Tuning a nanobody against a bacterial YncE family protein

We start with a nanobody that rests against strands and loops of its target, a bacterial YncE family protein, using its framework as well as its CDR loops.

Here is the target: MYAQSLFKIDIDAGTSELVMNTTLRPRHLNVTEDGKTLYMTVSSANTIYKIDTETDEIVDEVSPGLEPRSVTLSPDETALYVVNYNEATVSKIRTSDMTVIQKVNVDADPIGIDYDPVTNTVWVACYNGAIYVFDDQSTPL

And here is the starting nanobody: QVQLQESGGGLVQPGGSLRLSCAASGSISSFKELGWYRQPPGKQREWVATIDNGGSTLYADSVKGRFAISRDNAKNTVYLQMNDLKPEDTAVYYCNAQSRSSNSWGQGTQVTVSS

Modelled complex:
Amino acid sequence: MYAQSLFKIDIDAGTSELVMNTTLRPRHLNVTEDGKTLYMTVSSANTIYKIDTETDEIVDEVSPGLEPRSVTLSPDETALYVVNYNEATVSKIRTSDMTVIQKVNVDADPIGIDYDPVTNTVWVACYNGAIYVFDDQSTPL
Amino acid sequence: QVQLQESGGGLVQPGGSLRLSCAASGSISSFKELGWYRQPPGKQREWVATIDNGGSTLYADSVKGRFAISRDNAKNTVYLQMNDLKPEDTAVYYCNAQSRSSNSWGQGTQVTVSS
């Protein structure tokens, strides 16, 4: 049973709070180190929402590509990287204004993404078993 | 939801040029992203180019320097100028408009590059 909603859970109290109904399929979340900003991919909306966690409001959004799934932040949190499953691309997004500043084709079914801060590389896992690695020394923000 | 219709495809020799048009049934000025995709014979659809509502453009490496995406908001039309065409550019080309909750696709226009 799928609720298509975002919930906030207080683990110590064992309670949950409905934050919003998405009406479309939310897929992945990524939160900033300070906990104040949440990024949520909504696959069937082809959207990433930028959410203020204090107010629980959507404060910005971007259309990164078709069927966004996994998302990760750069270590300095100035960029998001998202896999777009239904177009086989990865998008780089500047977080300050939620703008797609780079997109690359991967020729696979990308489902997972992560940032390696030691090498400054972005790692993409594809459903067909391929792994792509990209150097994050492209366009400055 | 806006409807999109591509035109301008055809048969062209290597090194030639084509200009694709994508006419929208409504305003394109409110979409955050407009783009072109292509599906080569027997292969999955791939991204070609996008233009955002601020006019910034991005291109796939395989077409960079040869293709130019543009938009005319007054005519509700998106264009793809394709220069120096190669056999590997042979594909059905699709226009796409992306919004917050959905996207719109055209029916596609065939581009064939052969000698």

Every structure and every effect on binding here is computed, not measured. Numbering runs sequentially along each chain, without an antibody scheme.

The binder's K32 and R100 form salt bridges with target E61, and its L58 lies against target V100, I101 and Q102. In the framework, Y37 hydrogen-bonds to target E87 and R45 to the backbone of target N86, while W47 covers target T89, K103 and N105. Binder Q98 and W105 meet target L66. We compare each variant with the best design so far, which we call the parent.

We begin with L58Y, which replaces the CDR2 leucine lying on target V100, I101 and Q102. This variant's engagement with the target likely fades sharply, so the parent stays. No reliable pose emerges, and we can only suspect that the ring fits poorly where leucine sat.

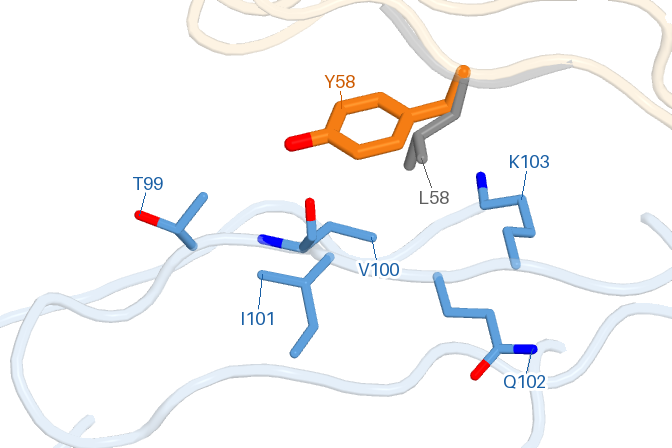
L58Y overlaid on the parent's pose, with the old side chain gray, the new one orange and target residues T99 to K103 blue. Throughout, dashed lines are the polar contacts of just the one model drawn; the discussion ignores those that don't recur across predictions.

In E33T/D52R, we replace a CDR1 glutamate that grazes target S63, V100 and K103, and a CDR2 aspartate that grazes target T99. If this pair is applied, binding is predicted to go down steeply, and we drop it. The binder cannot be placed with confidence, and this variant cannot tell us which substitution is responsible.

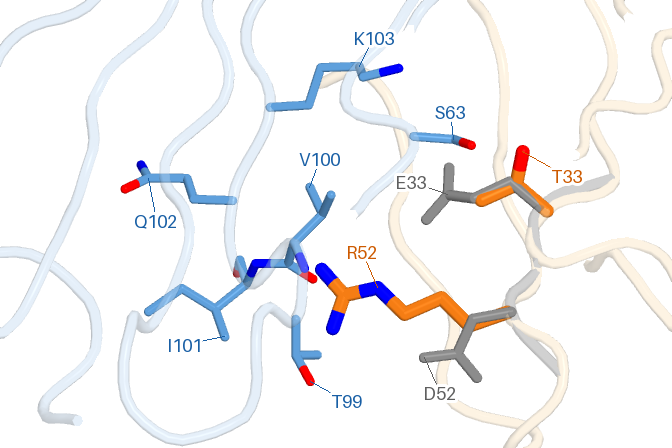
E33T/D52R overlaid on the parent's pose, near target S63, T99, V100 and K103.

S101Y changes a CDR3 serine that just reaches target L24 and A45. For this variant, predicted affinity stays about level with the parent's. The tyrosine does settle against target L24, but that contact apparently adds little, and we keep serine.

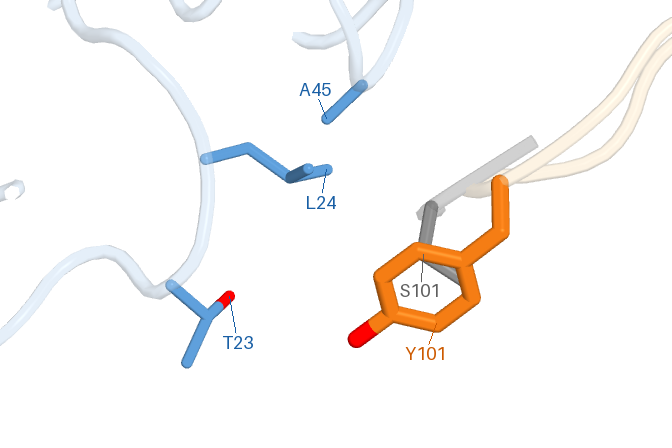
S101Y beside target T23, L24 and A45.

K32W puts tryptophan in place of the CDR1 lysine paired with target E61. Introducing it is expected to lower binding greatly, so lysine stays. There is no dependable pose to inspect, but a neutral ring cannot form a salt bridge, which plausibly explains the loss.

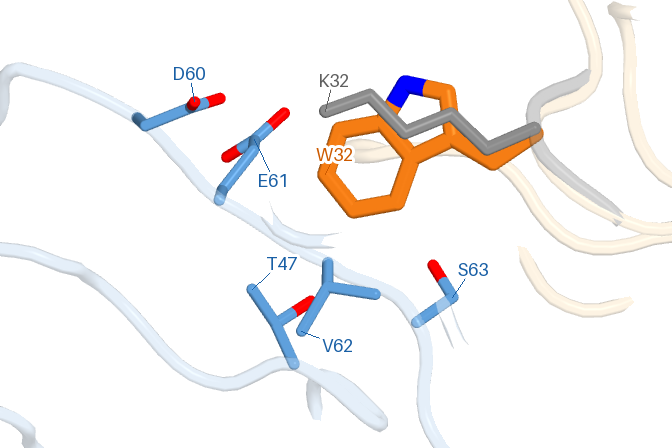
K32W overlaid on the parent's pose, near target D60, E61 and S63.

Now take D52W/G54D in CDR2, where the aspartate skims target T99 and the glycine has no lasting contact. Following these substitutions, the binder is predicted to bind more strongly, and it becomes the parent. W52 rests on target V100, while D54 finds no steady partner. Covering a hydrophobic valine is the likelier explanation, although we cannot separate the two contributions.

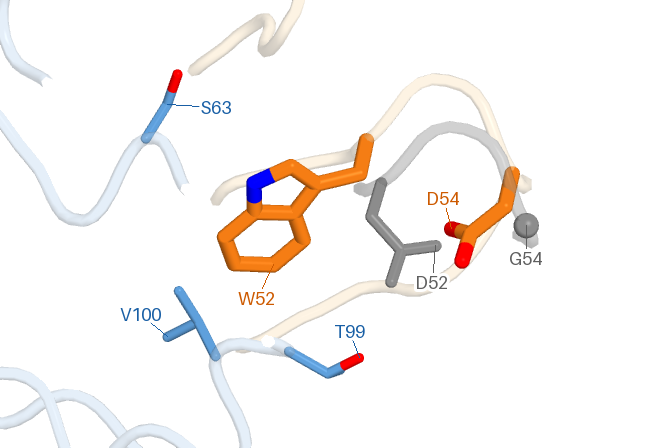
D52W/G54D with target S63, T99 and V100.

T50R alters a CDR2 threonine in faint contact with target K103. The variant's engagement likely weakens a great deal, and we retain threonine. No convincing pose appears. Arginine may be too long for this spot, and it would bring positive charge toward the target's lysine.

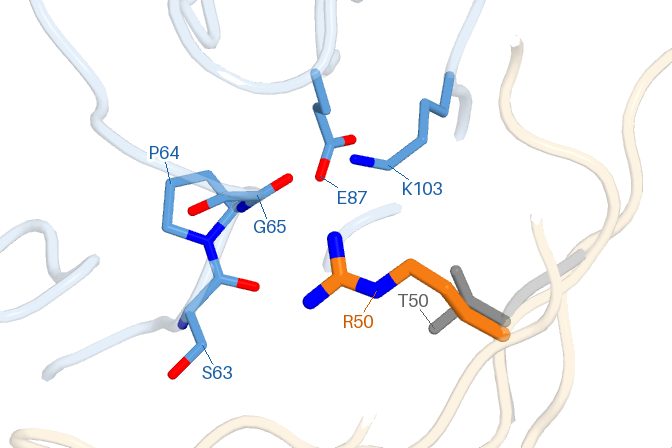
T50R with target S63, G65, E87 and K103.

Q98N shortens a CDR3 glutamine that, in this parent, only brushes target N46, G65 and L66. If we apply it, modelled binding goes up, and we carry it forward. N98 hydrogen-bonds to target N46 and nestles against both N46 and L66. Elsewhere, binder W52 gains a hydrogen bond to the backbone of target S63. The more compact side chain may let the surfaces seat better.

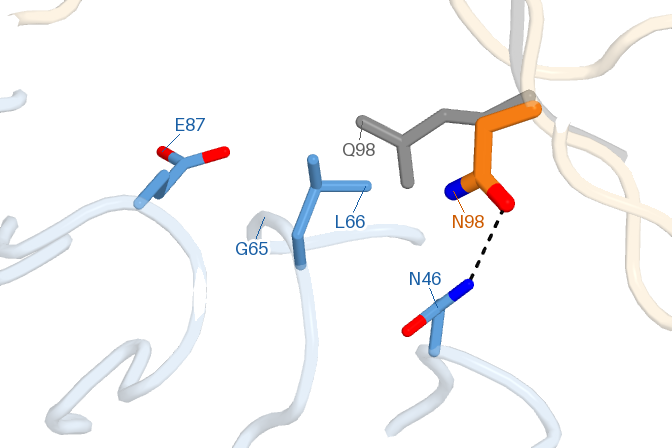
Q98N among target N46, G65, L66 and E87.

With L58T we return to the leucine spanning target V100, I101 and Q102. Predicted affinity falls far below the parent's, so leucine remains. The pose is uncertain, but threonine is shorter and more polar, and probably cannot cover this largely hydrophobic stretch of strand.

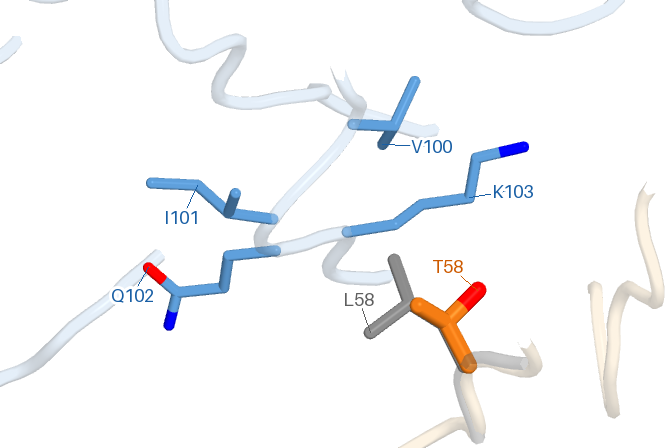
L58T overlaid on the parent's pose, against target V100 to K103.

T50W puts a large ring where threonine lightly meets target K103. Introducing it is predicted to cut binding severely, and we leave it behind. The tryptophan presses on target G65 and K103, but binder W47 loses target T89, and binder E33 and W52 lose their hold on target S63. Bulk here seems to buy local contact by disturbing the surrounding interface.

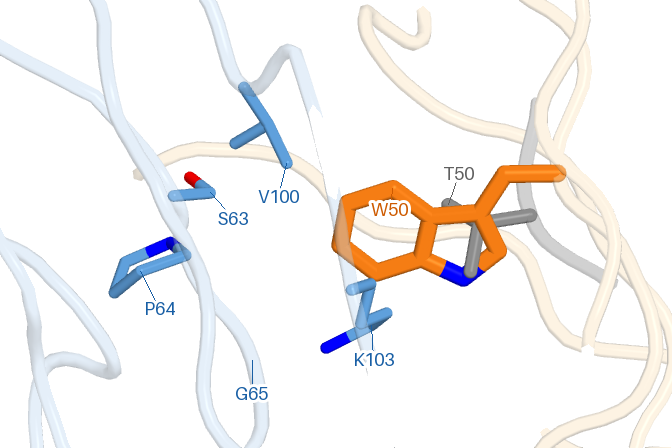
T50W with target S63, G65, V100 and K103.

N98H replaces the asparagine that hydrogen-bonds to target N46 and leans on target L66. Following this change, the binder is expected to bind about as strongly as before, so the parent stands. Histidine keeps the packing on both residues without the hydrogen bond, while binder E33 leaves target S63 for a salt bridge with target K103. Either the packing matters most, or the new bridge compensates.

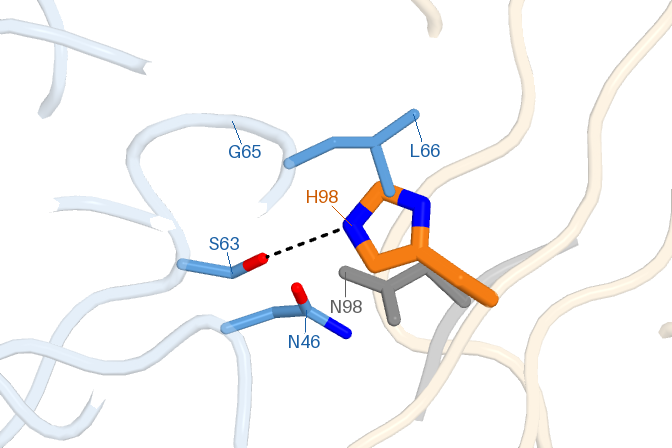
N98H with target N46, S63, G65 and L66.

W52F changes the tryptophan that covers target V100 and bonds to the backbone of target S63. This variant's engagement likely diminishes, and we keep tryptophan. Phenylalanine still meets V100 but has no ring NH to donate a hydrogen bond, and binder L58 loses contact with target I101. That suggests tryptophan supplies more than a hydrophobic surface.

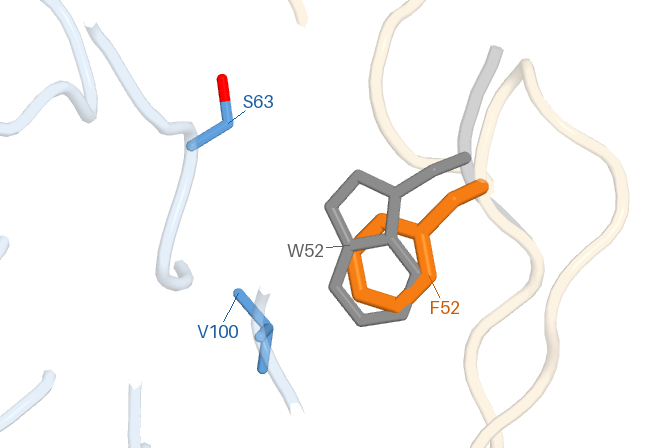
W52F beside target S63 and V100.

K32N/L58T changes both the lysine paired with target E61 and the leucine on target V100 to Q102. If both are applied, computed binding goes down heavily, and neither is kept. No trustworthy pose results. L58T was already very costly alone, so we cannot judge what K32N adds.

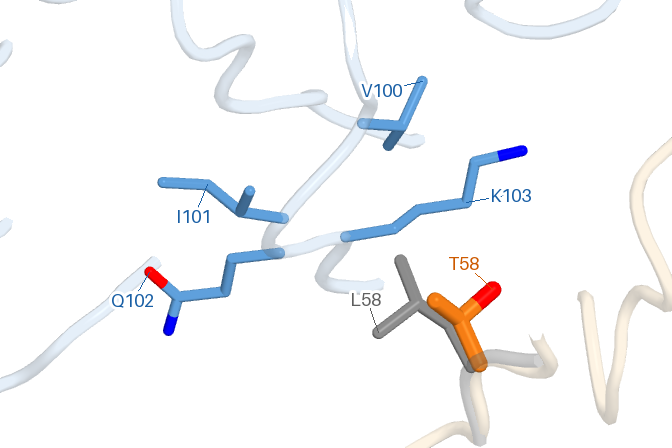
L58T from K32N/L58T, overlaid on the parent's pose near target V100 to K103.

T50I/N96G involves light contacts, the threonine's with target K103 and the CDR3 asparagine's with target L66. For this variant, predicted affinity falls a long way, and the parent holds. The binder has no clear placement, and such faint contacts do not explain so large a loss.

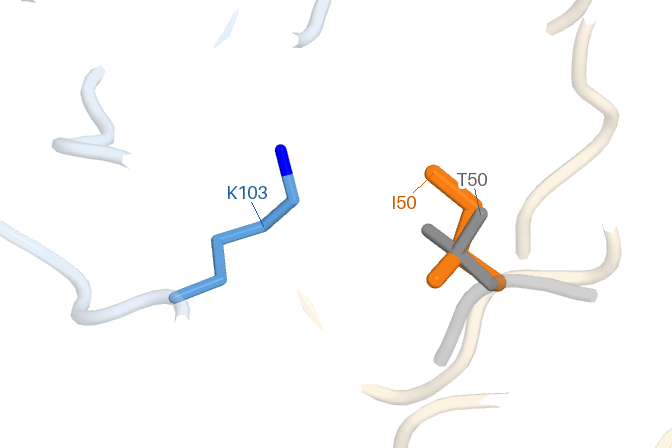
T50I from T50I/N96G, beside target K103.

Now consider E33T alone. In this parent, the glutamate lies against target S63 and close to the negative charge of target E87. Introducing threonine is predicted to raise binding, which gives us a new parent. T33 hardly reaches S63, so the gain probably comes from easing charge repulsion with a small, neutral side chain. In hindsight, D52R looks the likelier problem in E33T/D52R, though that pair had a different parent.

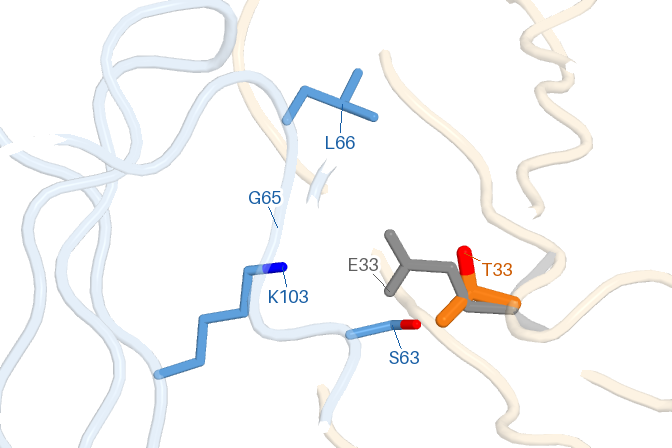
E33T with target S63, G65, L66 and K103.

K32L/N96D replaces the lysine bridging to target E61 and the asparagine skimming target L66. Following these changes, the binder is predicted to bind much more weakly, and we discard them. Its pose is unresolved. Losing the salt bridge is a reasonable suspect, but the added negative charge could also contribute.

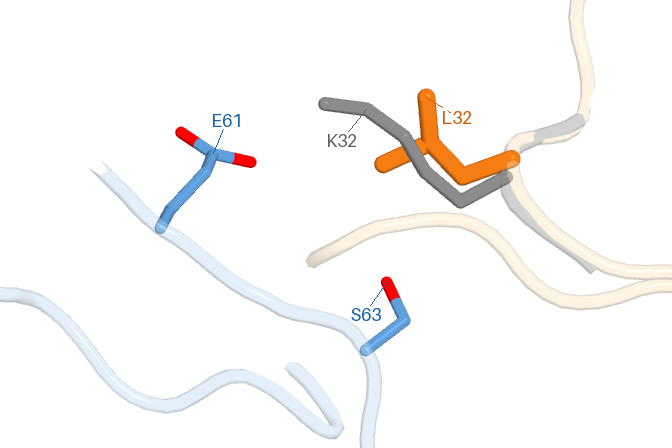
K32L from K32L/N96D, overlaid on the parent's pose near target E61 and S63.

K32V/N98Q swaps that same partner of target E61 for valine, and restores glutamine where asparagine engages target N46 and L66. Engagement likely fades markedly, so we stay with the parent. V32 merely grazes target S63, and Q98 keeps L66 but lets go of N46. Both losses probably matter.

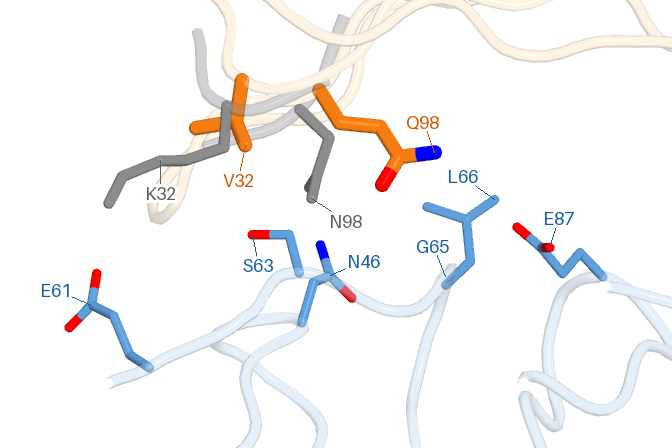
K32V/N98Q with target N46, E61, S63 and L66.

T33K puts a positive charge where threonine just brushes target S63. If we apply it, binding is expected to go down, and threonine stays. The lysine lies against target S63 and G65, but binder N98 loses its hydrogen bond to target N46. With glutamate and lysine both trailing threonine, this position seems to prefer something short and uncharged.

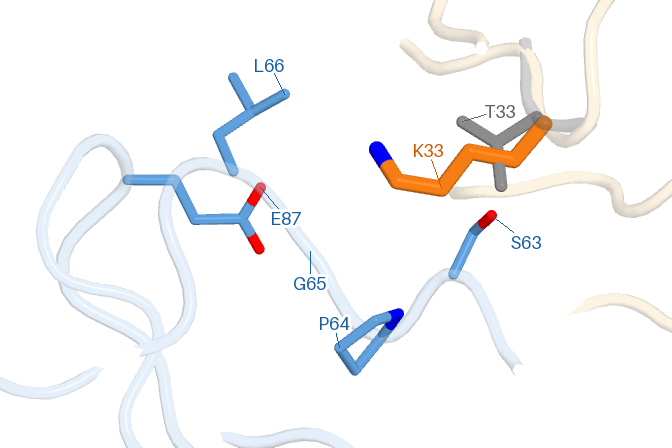
T33K with target S63, G65, L66 and E87.

K32L/L58K exchanges the lysine facing target E61 and the leucine facing target V100 to Q102. Predicted affinity drops far below the parent's, and we reject the exchange. No credible pose is found. Presumably each side chain is mismatched, with leucine facing an acid and lysine facing a hydrophobic patch.

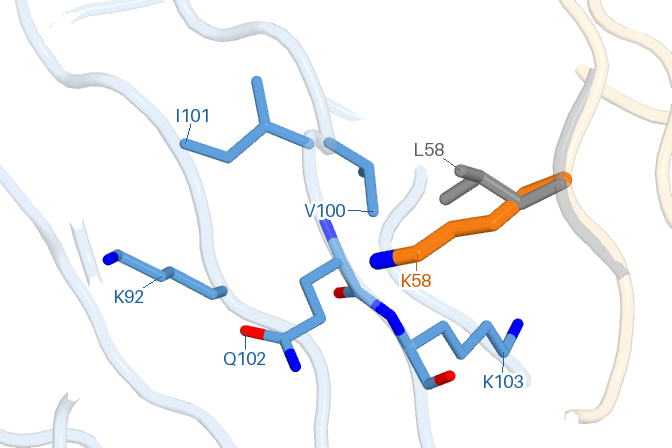
L58K from K32L/L58K, overlaid on the parent's pose near target K92 and V100 to K103.

The best design overall therefore carries E33T/D52W/G54D/Q98N. It is predicted to bind far better than the starting nanobody, and its interface is modelled with confidence.

Here is its sequence: QVQLQESGGGLVQPGGSLRLSCAASGSISSFKTLGWYRQPPGKQREWVATIWNDGSTLYADSVKGRFAISRDNAKNTVYLQMNDLKPEDTAVYYCNANSRSSNSWGQGTQVTVSS

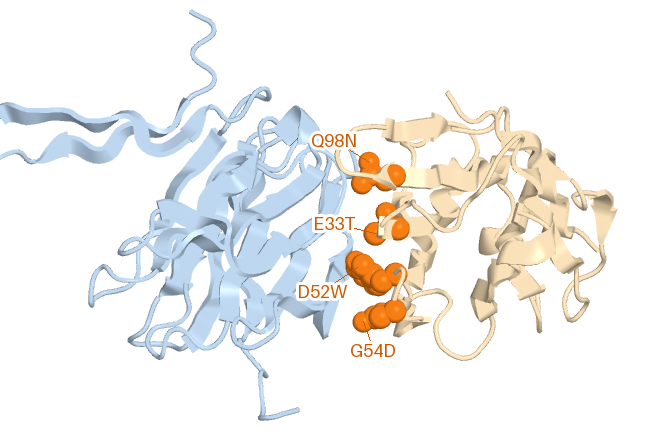
The whole final complex, with the target pale blue, the binder pale orange and the side chains changed from the start as orange spheres.

So what does this target want? The predictions favor lysine at binder position 32, joining R100 at target E61, and leucine at 58, on target V100 to Q102. Every variant that changes K32 or L58 fares far worse. They favor tryptophan at 52, which both covers target V100 and bonds to the backbone of target S63; its companion D54 has no demonstrated role. At 98, asparagine or histidine fits against target N46 and L66, and at 33, small, neutral threonine does best. Framework residues Y37, R45, W47 and W105 hold their contacts in the final design, although no variant tests them.

The predictions argue against bulky replacements for binder T50, long charged side chains at 33, and a larger or more polar residue at 58. Extra contact alone is a poor guide, as S101Y, T50W and T33K show. What the predictions favor is a side chain that suits its own patch of target while leaving the surrounding contacts in place.